The target is a DUF6455 domain-containing protein from Yoonia sediminilitoris.

Target sequence: MKPMGEPRKHYWQVLKMANATGTPLQAAFEDGDLGSADFADLITKCQRCPQPEKCSVILDRVRKLPDTPDFCPNRETYARLRRQA

Starting antibody Fv, with heavy (HC) and light (LC) chains each numbered sequentially: VH: EVKLLESGGGLVQPGGSQKLSCAASGFKFLIFIDSWVRQAPGKGLEWIGEIIVFNLYINYTPSLKDKFIISRDNAKNTLYLQMSKVRSEDTALYYCARRVSLDTIYWGQGTTLTVSS VL: DIVMTQAAFSNPVTLGTSASISCRSSKSLVEDDGYVALYWYLQKPGQSPQLLIYQGSNRASGVPDRFSSSGSGTDFTLRISRVEAEDVGVYYCAQDLDDRYTFGGGTKLEIK

Structure prediction before any mutation:
Amino acid sequence: MKPMGEPRKHYWQVLKMANATGTPLQAAFEDGDLGSADFADLITKCQRCPQPEKCSVILDRVRKLPDTPDFCPNRETYARLRRQA
Amino acid sequence: EVKLLESGGGLVQPGGSQKLSCAASGFKFLIFIDSWVRQAPGKGLEWIGEIIVFNLYINYTPSLKDKFIISRDNAKNTLYLQMSKVRSEDTALYYCARRVSLDTIYWGQGTTLTVSS
Amino acid sequence: DIVMTQAAFSNPVTLGTSASISCRSSKSLVEDDGYVALYWYLQKPGQSPQLLIYQGSNRASGVPDRFSSSGSGTDFTLRISRVEAEDVGVYYCAQDLDDRYTFGGGTKLEIK
């Protein structure tokens, strides 16, 4: 199975989506709600995104999203982290 | 105040080994990319490699991959570069860098490795 | 691997005028999803490098708006308007595709 994307590129996509959706990744790390393995899982899931081009177009056009797009493999994790904040 | 401090340089014999360190202090960010970049005397910058997620994703310049090992001690907030079988072309100033956001990279002052004949 | 090519020297410029520094990549740095994998760095004499431009044309934190980057595909240009003495140094382009980070050879900005 071919990889869908590069870890560094998807590292930045995770951070961009978290910022756009108001997901507090830094605070989650500080509070213990997100560990290093959990963060690596966000990247791995983002690498398997079914619509990476659509994701990039959305994130280039808007600074804020009301919620994580339905296609995003990390949407449930981002929602959980926002609730725990 | 944030600071990156490289150490471990000096004089080493060809074929030898050396371990460089980069101690990070004052950082509030827990999400970052750490990198090693070197600069031979009178030459340009050469990226060696990076650690993206603690010790989980490590990338290297391909020609250096079997020669250099990048690692990090998260408890000491210290980045390492283990070099083996060094040659004269490895003589350089070695920088560490920490990218904490899209628009912000911190650099150390560098530590010099000299490989003598 | 992607090769980043720069001339070693810019044409010398007069203080207060504009300078341009060119960079060419052996492969397009613009991906299908709109990502632009281009970076610019300045290394002032005796100093560590500093980031000027990231991911195409975005200025890094604290970089004045007289620095800008333009171009497409494989050809990119850093423009410096109203060149100041503190702009002296070596300018590097770089790319971050394919789990690599490749610098160009650097271009030294010279003042007349």
């Amino acid at each position: 199975m071919k990889p869908m994307g590069e870890p560094r590129k998807h590292y930045w996509q995770v951070l961009k989506m978290a910022n756009a959706t108001g997901t507090p990744l830094q605070a989650a790390f500080e509070d213990g709600d997100l560990g290093s393995a959990d963060f690596a899982d966000l990247i791995t899931k983002c690498q398997r995104c079914p619509q990476p081009e659509k994701c990039s177009v959305i994130l280039d056009r808007v600074r804020k999203l009301p919620d994580t797009p339905d296609f995003c493999p990390n949407r449930e994790t981002y929602a959980r982290l926002r609730r725990q904040a | 105040e944030v600071k990156l401090l490289e150490s471990g340089g000096g004089l080493v014999q060809p074929g030898g080994s050396q371990k460089l360190s980069c101690a990070a202090s004052g950082f509030k960010f827990l999400i970052f990319i750490d990198s090693w970049v070197r600069q031979a005397p009178g030459k340009g910058l050469e990226w060696i490699g990076e650690i993206i997620v603690f010790n989980l994703y490590i990338n290297y310049t391909p020609s250096l991959k079997d020669k250099f090992i990048i690692s990090r001690d998260n408890a000491k907030n210290t980045l390492y570069l283990q070099m083996s079988k060094v040659r004269s072309e490895d003589t350089a100033l070695y920088y560490c860098a920490r990218r904490v956001s899209l628009d912000t990279i911190y650099w150390g002052q560098g530590t010099t490795l000299t490989v003598s004949s | 691997d992607i090769v980043m090519t720069q001339a070693a020297f810019s044409n010398p410029v007069t203080l207060g005028t504009s300078a341009s520094i060119s960079c060419r990549s052996s492969k397009s740095l613009v991906e299908d999803d709109g990502y632009v994998a281009l970076y610019w760095y300045l290394q002032k004499p005796g100093q560590s490098p500093q980031l000027l431009i990231y991911q195409g044309s975005n200025r890094a934190s604290g970089v004045p708006d007289r620095f800008s980057s333009s171009g497409s595909g494989t050809d990119f240009t850093l423009r410096i308007s109203r060149v100041e003495a503190e702009d002296v140094g070596v300018y590097y382009c770089a790319q971050d595709l394919d789990d690599r980070y490749t610098f160009g050879g650097g271009t030294k900005l010279e003042i007349k």

All structures and effects on binding here are computed predictions, not measurements.

## Variant 1: HC I33R

In the starting design, our first reference, HC I33 packs against target Y11 and W12. What happens with arginine there?

The variant is a poorer predicted binder and is dropped. It cannot be placed confidently on the target, so its contacts are unknown. A long, charged side chain probably suits this aromatic patch less well than compact, nonpolar isoleucine.

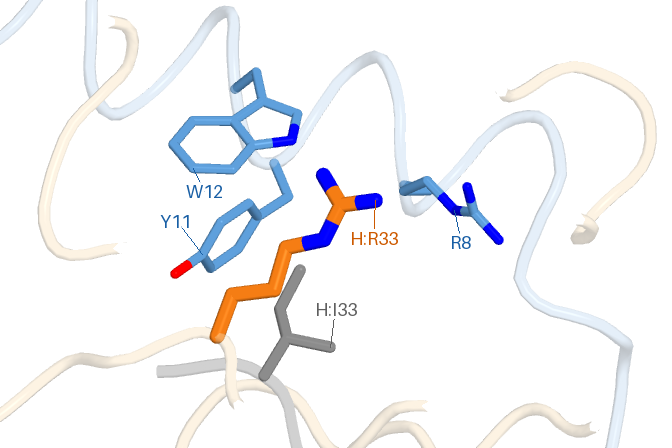
HC I33R near target R8, Y11 and W12, with the old side chain gray, the new one orange and target residues blue. Throughout, dashed lines are the polar contacts of just the one model drawn; the text follows the consensus of the predictions, so the two can differ.

## Variant 2: LC D32P

LC D32, in CDR-L1, only grazes target E53. Does a rigid proline make a difference?

Predicted binding is about the same, and the reference stays. Proline also just brushes E53, suggesting that the position contributes little in this pose.

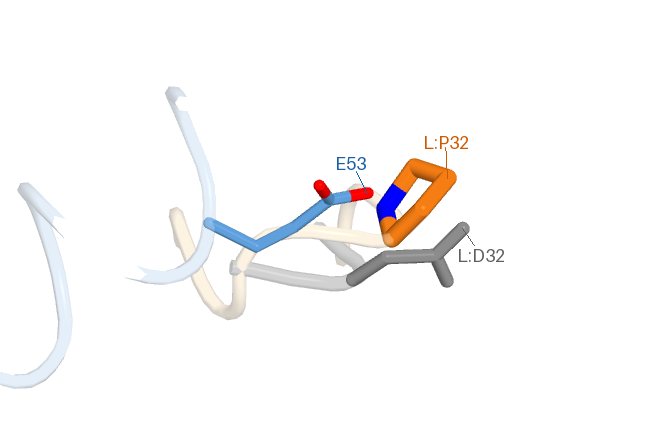
LC D32P beside target E53.

## Variant 3: LC D32N

What if the same aspartate, at the edge of target E53, becomes asparagine?

This is neither a better nor a poorer predicted binder, so D32 remains. Asparagine makes the same faint contact. Removing a negative charge near a glutamate could relieve repulsion, but there seems to be little to relieve.

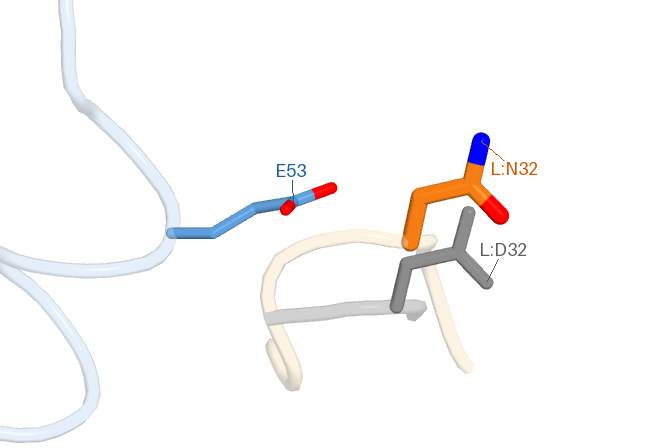
LC D32N beside target E53.

## Variant 4: LC D33Y

LC D33 forms a salt bridge with target K9, packs against E53 and S56, and hydrogen-bonds to S56. How does tyrosine compare?

The two are comparable predicted binders, and the mutation is not kept. Tyrosine retains the packing but loses the salt bridge and hydrogen bond. Those polar contacts may be worth little, as is common where water competes for them.

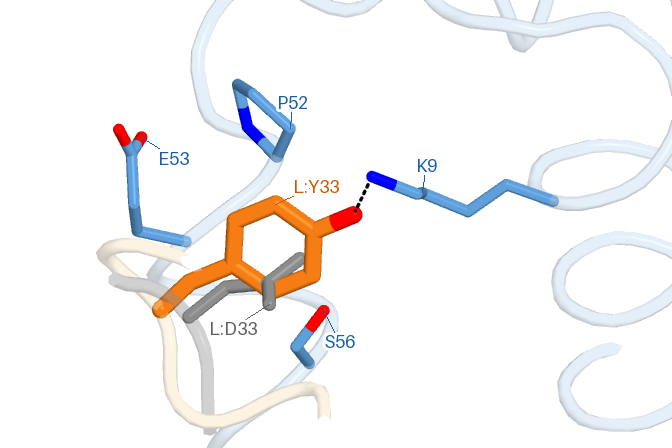
LC D33Y among target K9, P52, E53 and S56.

## Variant 5: HC E50W

HC E50, in CDR-H2, makes a salt bridge with target R8. What does tryptophan do here?

It gives a poorer predicted binder with no reliable pose, so E50 stays. Tryptophan can stack on arginine but cannot balance its charge. The lost pairing, the added bulk or both may be responsible.

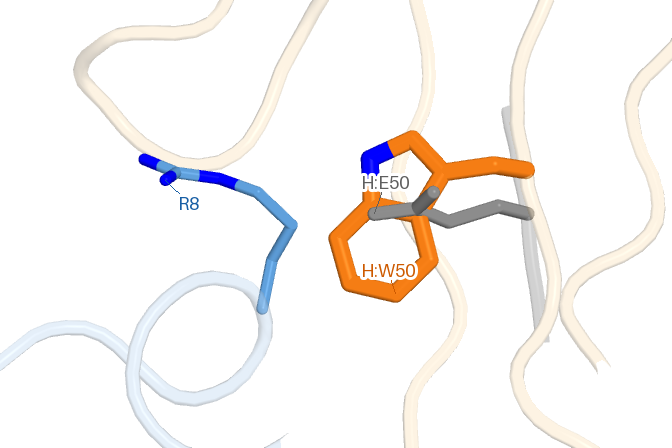
HC E50W next to target R8.

## Variant 6: HC Y57N

HC Y57 lies against target P7, A40 and I43 and hydrogen-bonds to T44. What follows from a smaller, polar asparagine?

Predicted binding hardly moves, and the reference is unchanged. Asparagine keeps only the P7 contact, and HC V53 loses its packing on target F39. The contacts do not explain why these losses cost so little.

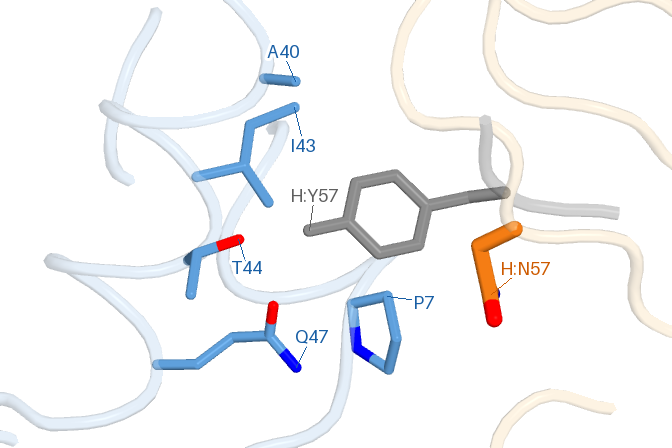
HC Y57N with target P7, A40, I43, T44 and Q47.

## Variant 7: HC F32L + HC I33T + HC I52Q + LC E31V

HC F32 makes a backbone hydrogen bond to target Y11. HC I33 packs on target Y11 and W12, HC I52 packs on target R8 and Y11, and LC E31 pairs with target K9. How do the four replacements fare together?

The result, a far poorer predicted binder without a dependable pose, is discarded. More polar side chains around Y11 and the loss of a charge partner for K9 are plausible causes, but no single mutation can be blamed.

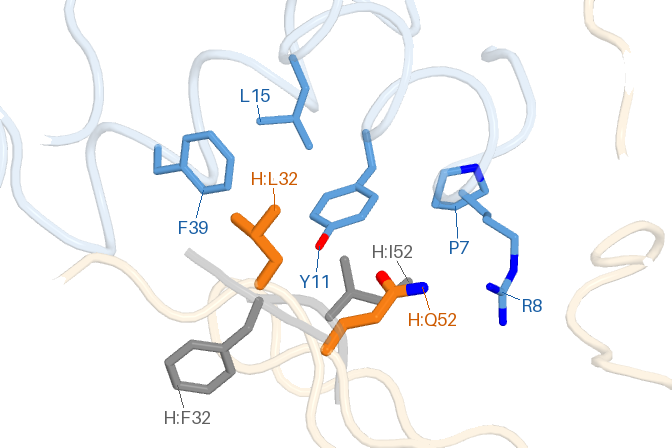
HC F32L and HC I52Q with target P7, R8, Y11, L15 and F39.

## Variant 8: HC I31F

HC I31, in CDR-H1, sits among target Y11, L15, L25, F29 and F39. What is the effect of phenylalanine?

This variant is a far better predicted binder and becomes the reference. The ring packs on target L25, Q26, F29 and F39, giving up Y11 and L15. Elsewhere, HC L56 gains contact with target A40, while LC D99 stops packing on target E6. A broad, flat ring probably fits this hydrophobic site and its phenylalanines better than a branched chain.

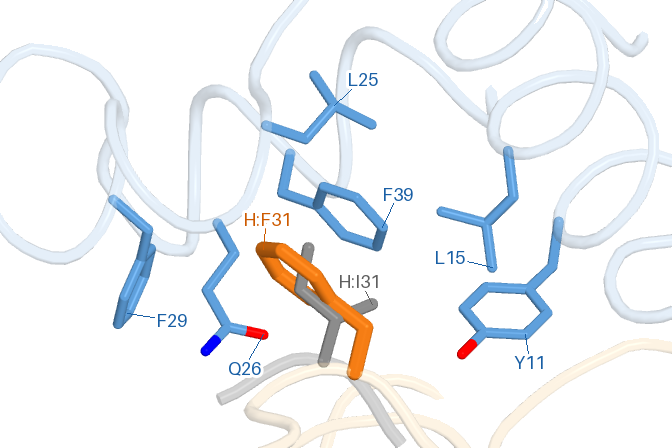
HC I31F among target Y11, L15, L25, Q26, F29 and F39.

## Variant 9: LC D33E

In this reference, LC D33 pairs with target K9 and packs on P52 and E53. Does one extra methylene matter?

Glutamate makes a better predicted binder and is carried forward. It packs on target V57 and has no salt bridge to K9. Contacts shift elsewhere too: HC I52 moves from target R8 to P7, HC F54 gains target F39, HC V53 loses target Y11 and F39, and LC D99 regains target E6. The benefit may come from this wider resettling.

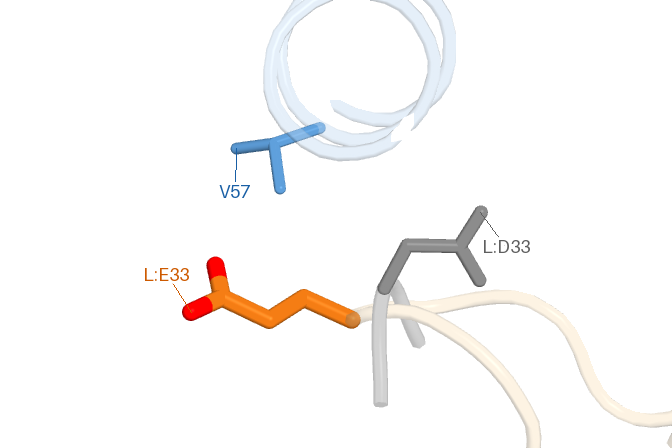
LC D33E near target V57, with the old binder laid onto the new pose.

## Variant 10: HC F54L

HC F54 packs against target F29, S36 and F39. Can leucine do the same job?

The variant is a much poorer predicted binder and is set aside. Leucine reaches only target F29, and HC I52 loses target P7. Being hydrophobic is apparently not enough, and the site seems to favor the particular shape of a phenyl ring.

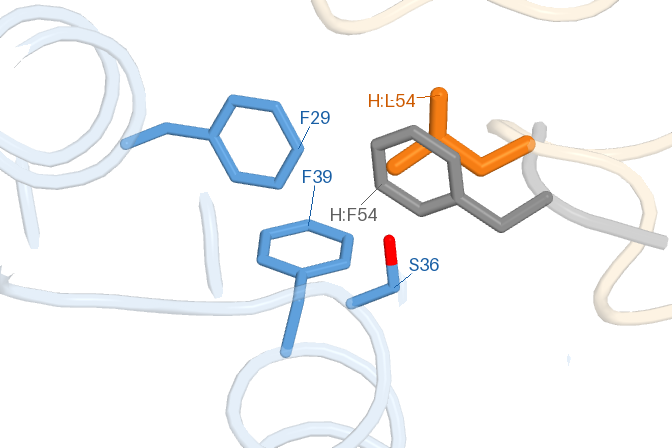
HC F54L with target F29, S36 and F39.

## Variant 11: LC E33R

LC E33 rests on target V57. What does reversing its charge do?

Arginine yields a similar predicted binder, so E33 stays. The new side chain holds no lasting contact with the target. Neither the negative charge nor the V57 contact appears essential, which leaves glutamate's earlier gain without a clear local explanation.

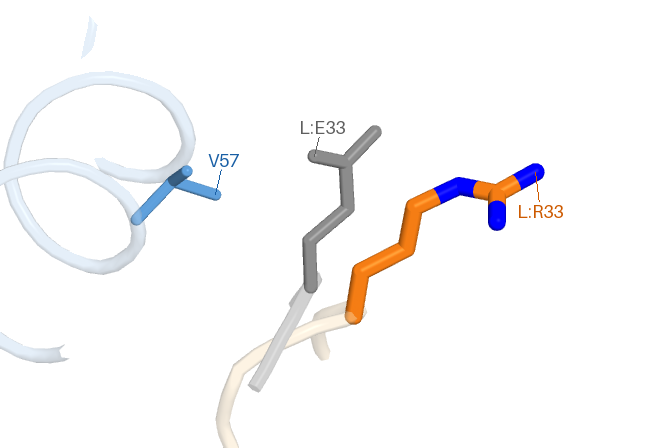
LC E33R near target V57.

## Variant 12: HC F29Y + HC L30R + HC F54Y + LC D99S

HC F29 grazes target Q26. HC L30 packs on target Q26, F29 and E30, with a backbone hydrogen bond to Q26. HC F54 covers target F29, S36 and F39, and LC D99 lies against the like-charged target E6. What is the combined effect?

A far poorer predicted binder results, and none of the mutations is kept. HC Y29 packs on target Q26, and LC S99 makes a backbone hydrogen bond to target E6. HC R30 keeps its backbone bond but packs only on target F29, while HC Y54 and HC L56 both lose target F39. Thinner hydrophobic packing may outweigh the relief of charge repulsion, though the effects cannot be separated.

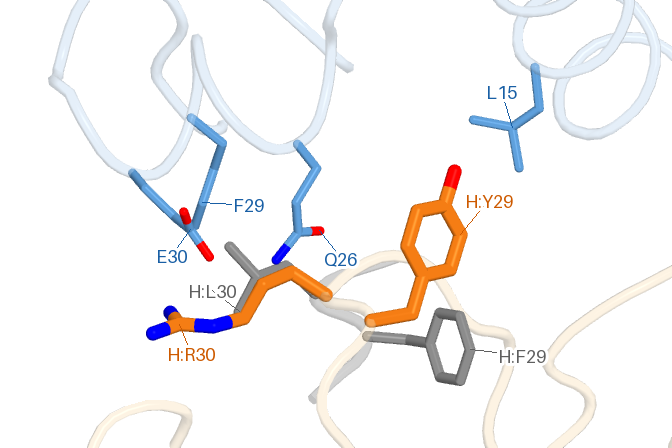
HC L30R and HC F29Y with target L15, Q26, F29 and E30.

## Variant 13: HC Y57G

HC Y57 now packs on target P7 and I43 and hydrogen-bonds to T44 and Q47. What happens with no side chain at all?

The glycine variant is a far poorer predicted binder, so tyrosine remains. Glycine makes no steady contact, although HC I52 regains target R8. Asparagine was tolerated in an earlier reference, so the ring itself may be dispensable. Some contact with P7, or a backbone less flexible than glycine's, may be what counts.

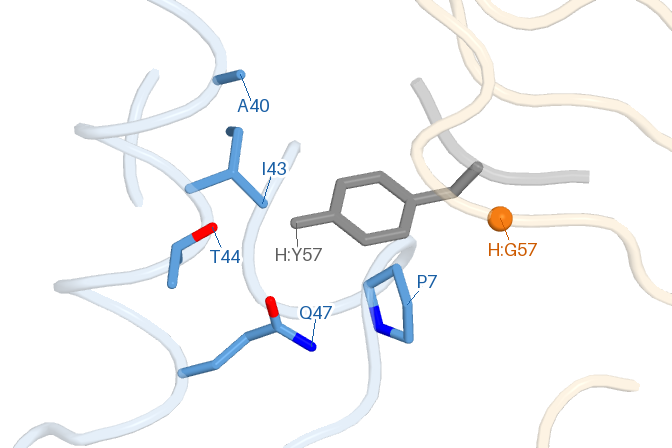
HC Y57G with target P7, A40, I43, T44 and Q47.

## Variant 14: HC F29L + HC L30Q + HC V100I + LC G34A

HC L30 packs on target Q26, F29 and E30 and bonds to Q26 through the backbone. HC F29, HC V100 and LC G34 only skim target Q26, W12 and D60, respectively. Where does changing all four lead?

It leads to a much poorer predicted binder, which is dropped. HC L29 packs on target Q26, LC A34 packs on target S56 and V57, and HC I100 still skims target W12. HC Q30 loses the backbone bond and nearly all its packing, and HC F31 loses target Q26. A loosened CDR-H1 is a reasonable suspect, but L30Q is not tested alone.

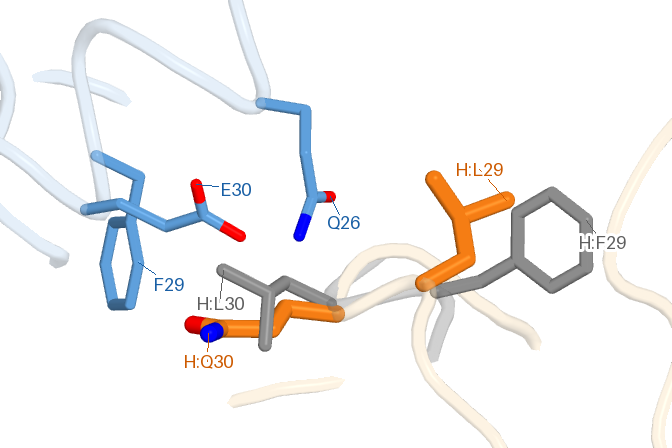
HC L30Q and HC F29L with target Q26, F29 and E30.

## Variant 15: HC I33F + HC I52K + HC F54W + LC E33T

HC I33 touches target Y11 and W12, HC I52 touches target P7 and Y11, HC F54 touches target F29, S36 and F39, and LC E33 touches target V57. How do two bulkier aromatics, a lysine and a threonine perform?

Together they make a far poorer predicted binder with no trustworthy pose, and the reference stands. The larger rings may crowd the interface, and lysine may be repelled by target R8. Neither idea can be confirmed from this combination.

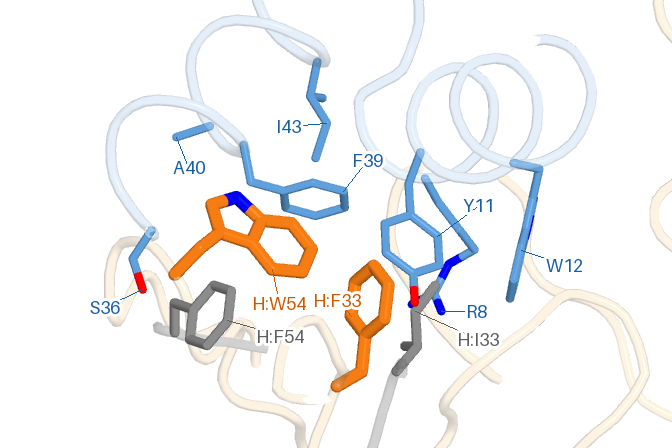
HC F54W and HC I33F with target R8, Y11, W12, S36, F39, A40 and I43.

## Variant 16: HC F29Q + HC I52F + HC R99Q + LC D98S

HC F29 grazes target Q26, HC I52 packs on target P7 and Y11, and HC R99 packs on target W12. LC D98 makes a backbone hydrogen bond to target E6, placing like charges close together. What do these four mutations bring?

The variant is a better predicted binder and takes over as the reference. HC F52 packs on target R8 and Y11, both glutamines keep their predecessors' contacts, and LC S98 retains the backbone bond without the repelling charge.

Elsewhere, LC D32 and LC Q55 gain hydrogen bonds to target S56 and K16, respectively, and LC Y35 packs on target K9. LC D96 and LC R100 lose their backbone bonds to target R8, and LC D99 stops packing on target E6. Aromatic packing and reduced repulsion could both help, but the credit belongs to the set.

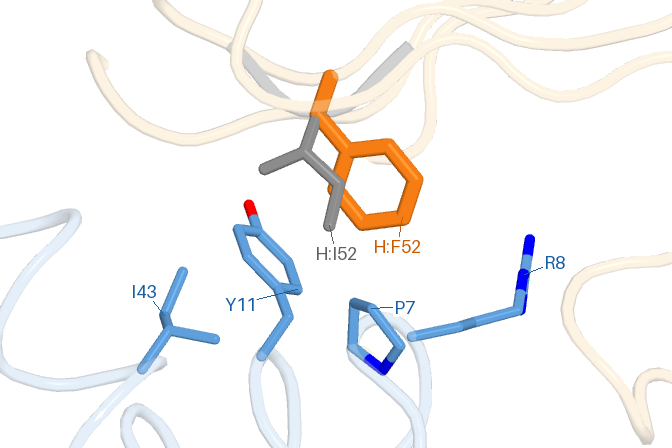
HC I52F with target P7, R8, Y11 and I43.

## Variant 17: HC F54Y

HC F54 still packs on target F29, S36 and F39. What does adding a hydroxyl do on its own?

Tyrosine gives a far poorer predicted binder and is not kept. It leaves target F29, packs on Y11, F39, A40 and I43, and makes a backbone hydrogen bond to S36. HC F31 gains target L15, but HC Y57 loses target I43, and LC D32 loses its packing on target E53 and its bond to S56. The hydroxyl may force the ring out of its preferred position, at a cost the new contacts do not repay.

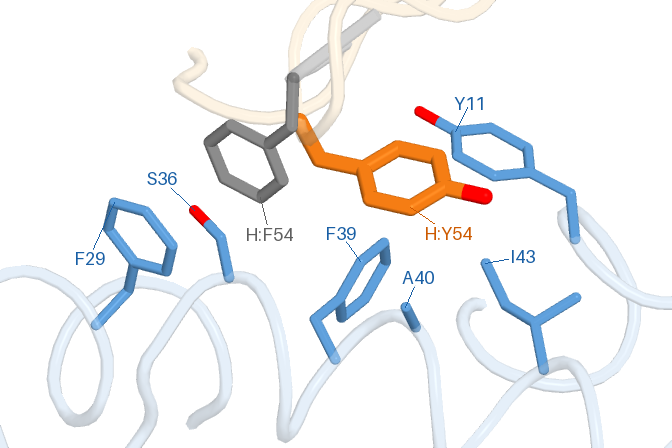
HC F54Y among target Y11, F29, S36, F39, A40 and I43.

## The final design and what the target favors

The best design is variant 16, which carries HC F29Q + HC I31F + HC I52F + HC R99Q + LC D33E + LC D98S. It is a far better predicted binder than the start, with a confidently modelled interface.

Final sequence: VH: EVKLLESGGGLVQPGGSQKLSCAASGFKQLFFIDSWVRQAPGKGLEWIGEIFVFNLYINYTPSLKDKFIISRDNAKNTLYLQMSKVRSEDTALYYCARQVSLDTIYWGQGTTLTVSS VL: DIVMTQAAFSNPVTLGTSASISCRSSKSLVEDEGYVALYWYLQKPGQSPQLLIYQGSNRASGVPDRFSSSGSGTDFTLRISRVEAEDVGVYYCAQDLSDRYTFGGGTKLEIK

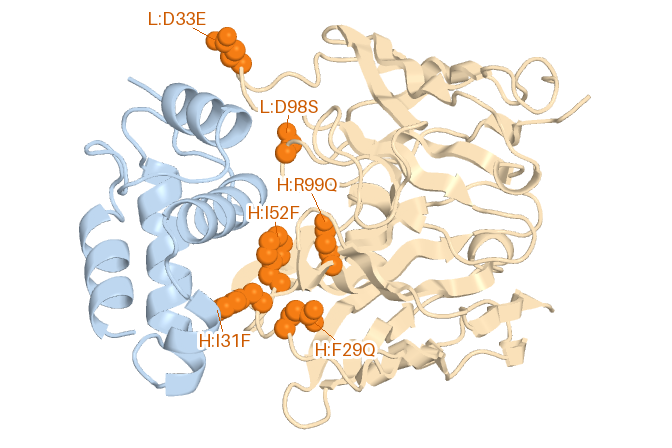
The whole final complex, with the target pale blue, the binder pale orange and side chains that differ from the start as orange spheres.

The predictions chiefly favor phenylalanine at both HC 31 and HC 54, packed against target F29 and F39. Leucine and tyrosine are each costly at HC 54. Beside them, HC L30 packs on target Q26, F29 and E30, and is best retained, though it was only changed in combinations.

Around target R8, Y11 and W12, the predictions favor a compact nonpolar residue at HC 33 and glutamate at HC 50 to pair with R8. Arginine at the first and tryptophan at the second are best avoided. Phenylalanine at HC 52 and a neutral LC 98 near target E6 are supported only as part of a set. HC 57, against target P7 and I43, fares well as tyrosine and poorly as glycine.

LC 32 and LC 33 tolerate varied side chains in the variants tested, with glutamate preferred over aspartate at LC 33. Overall, the predictions favor keeping the heavy chain's hydrophobic fit intact over adding contacts at its expense.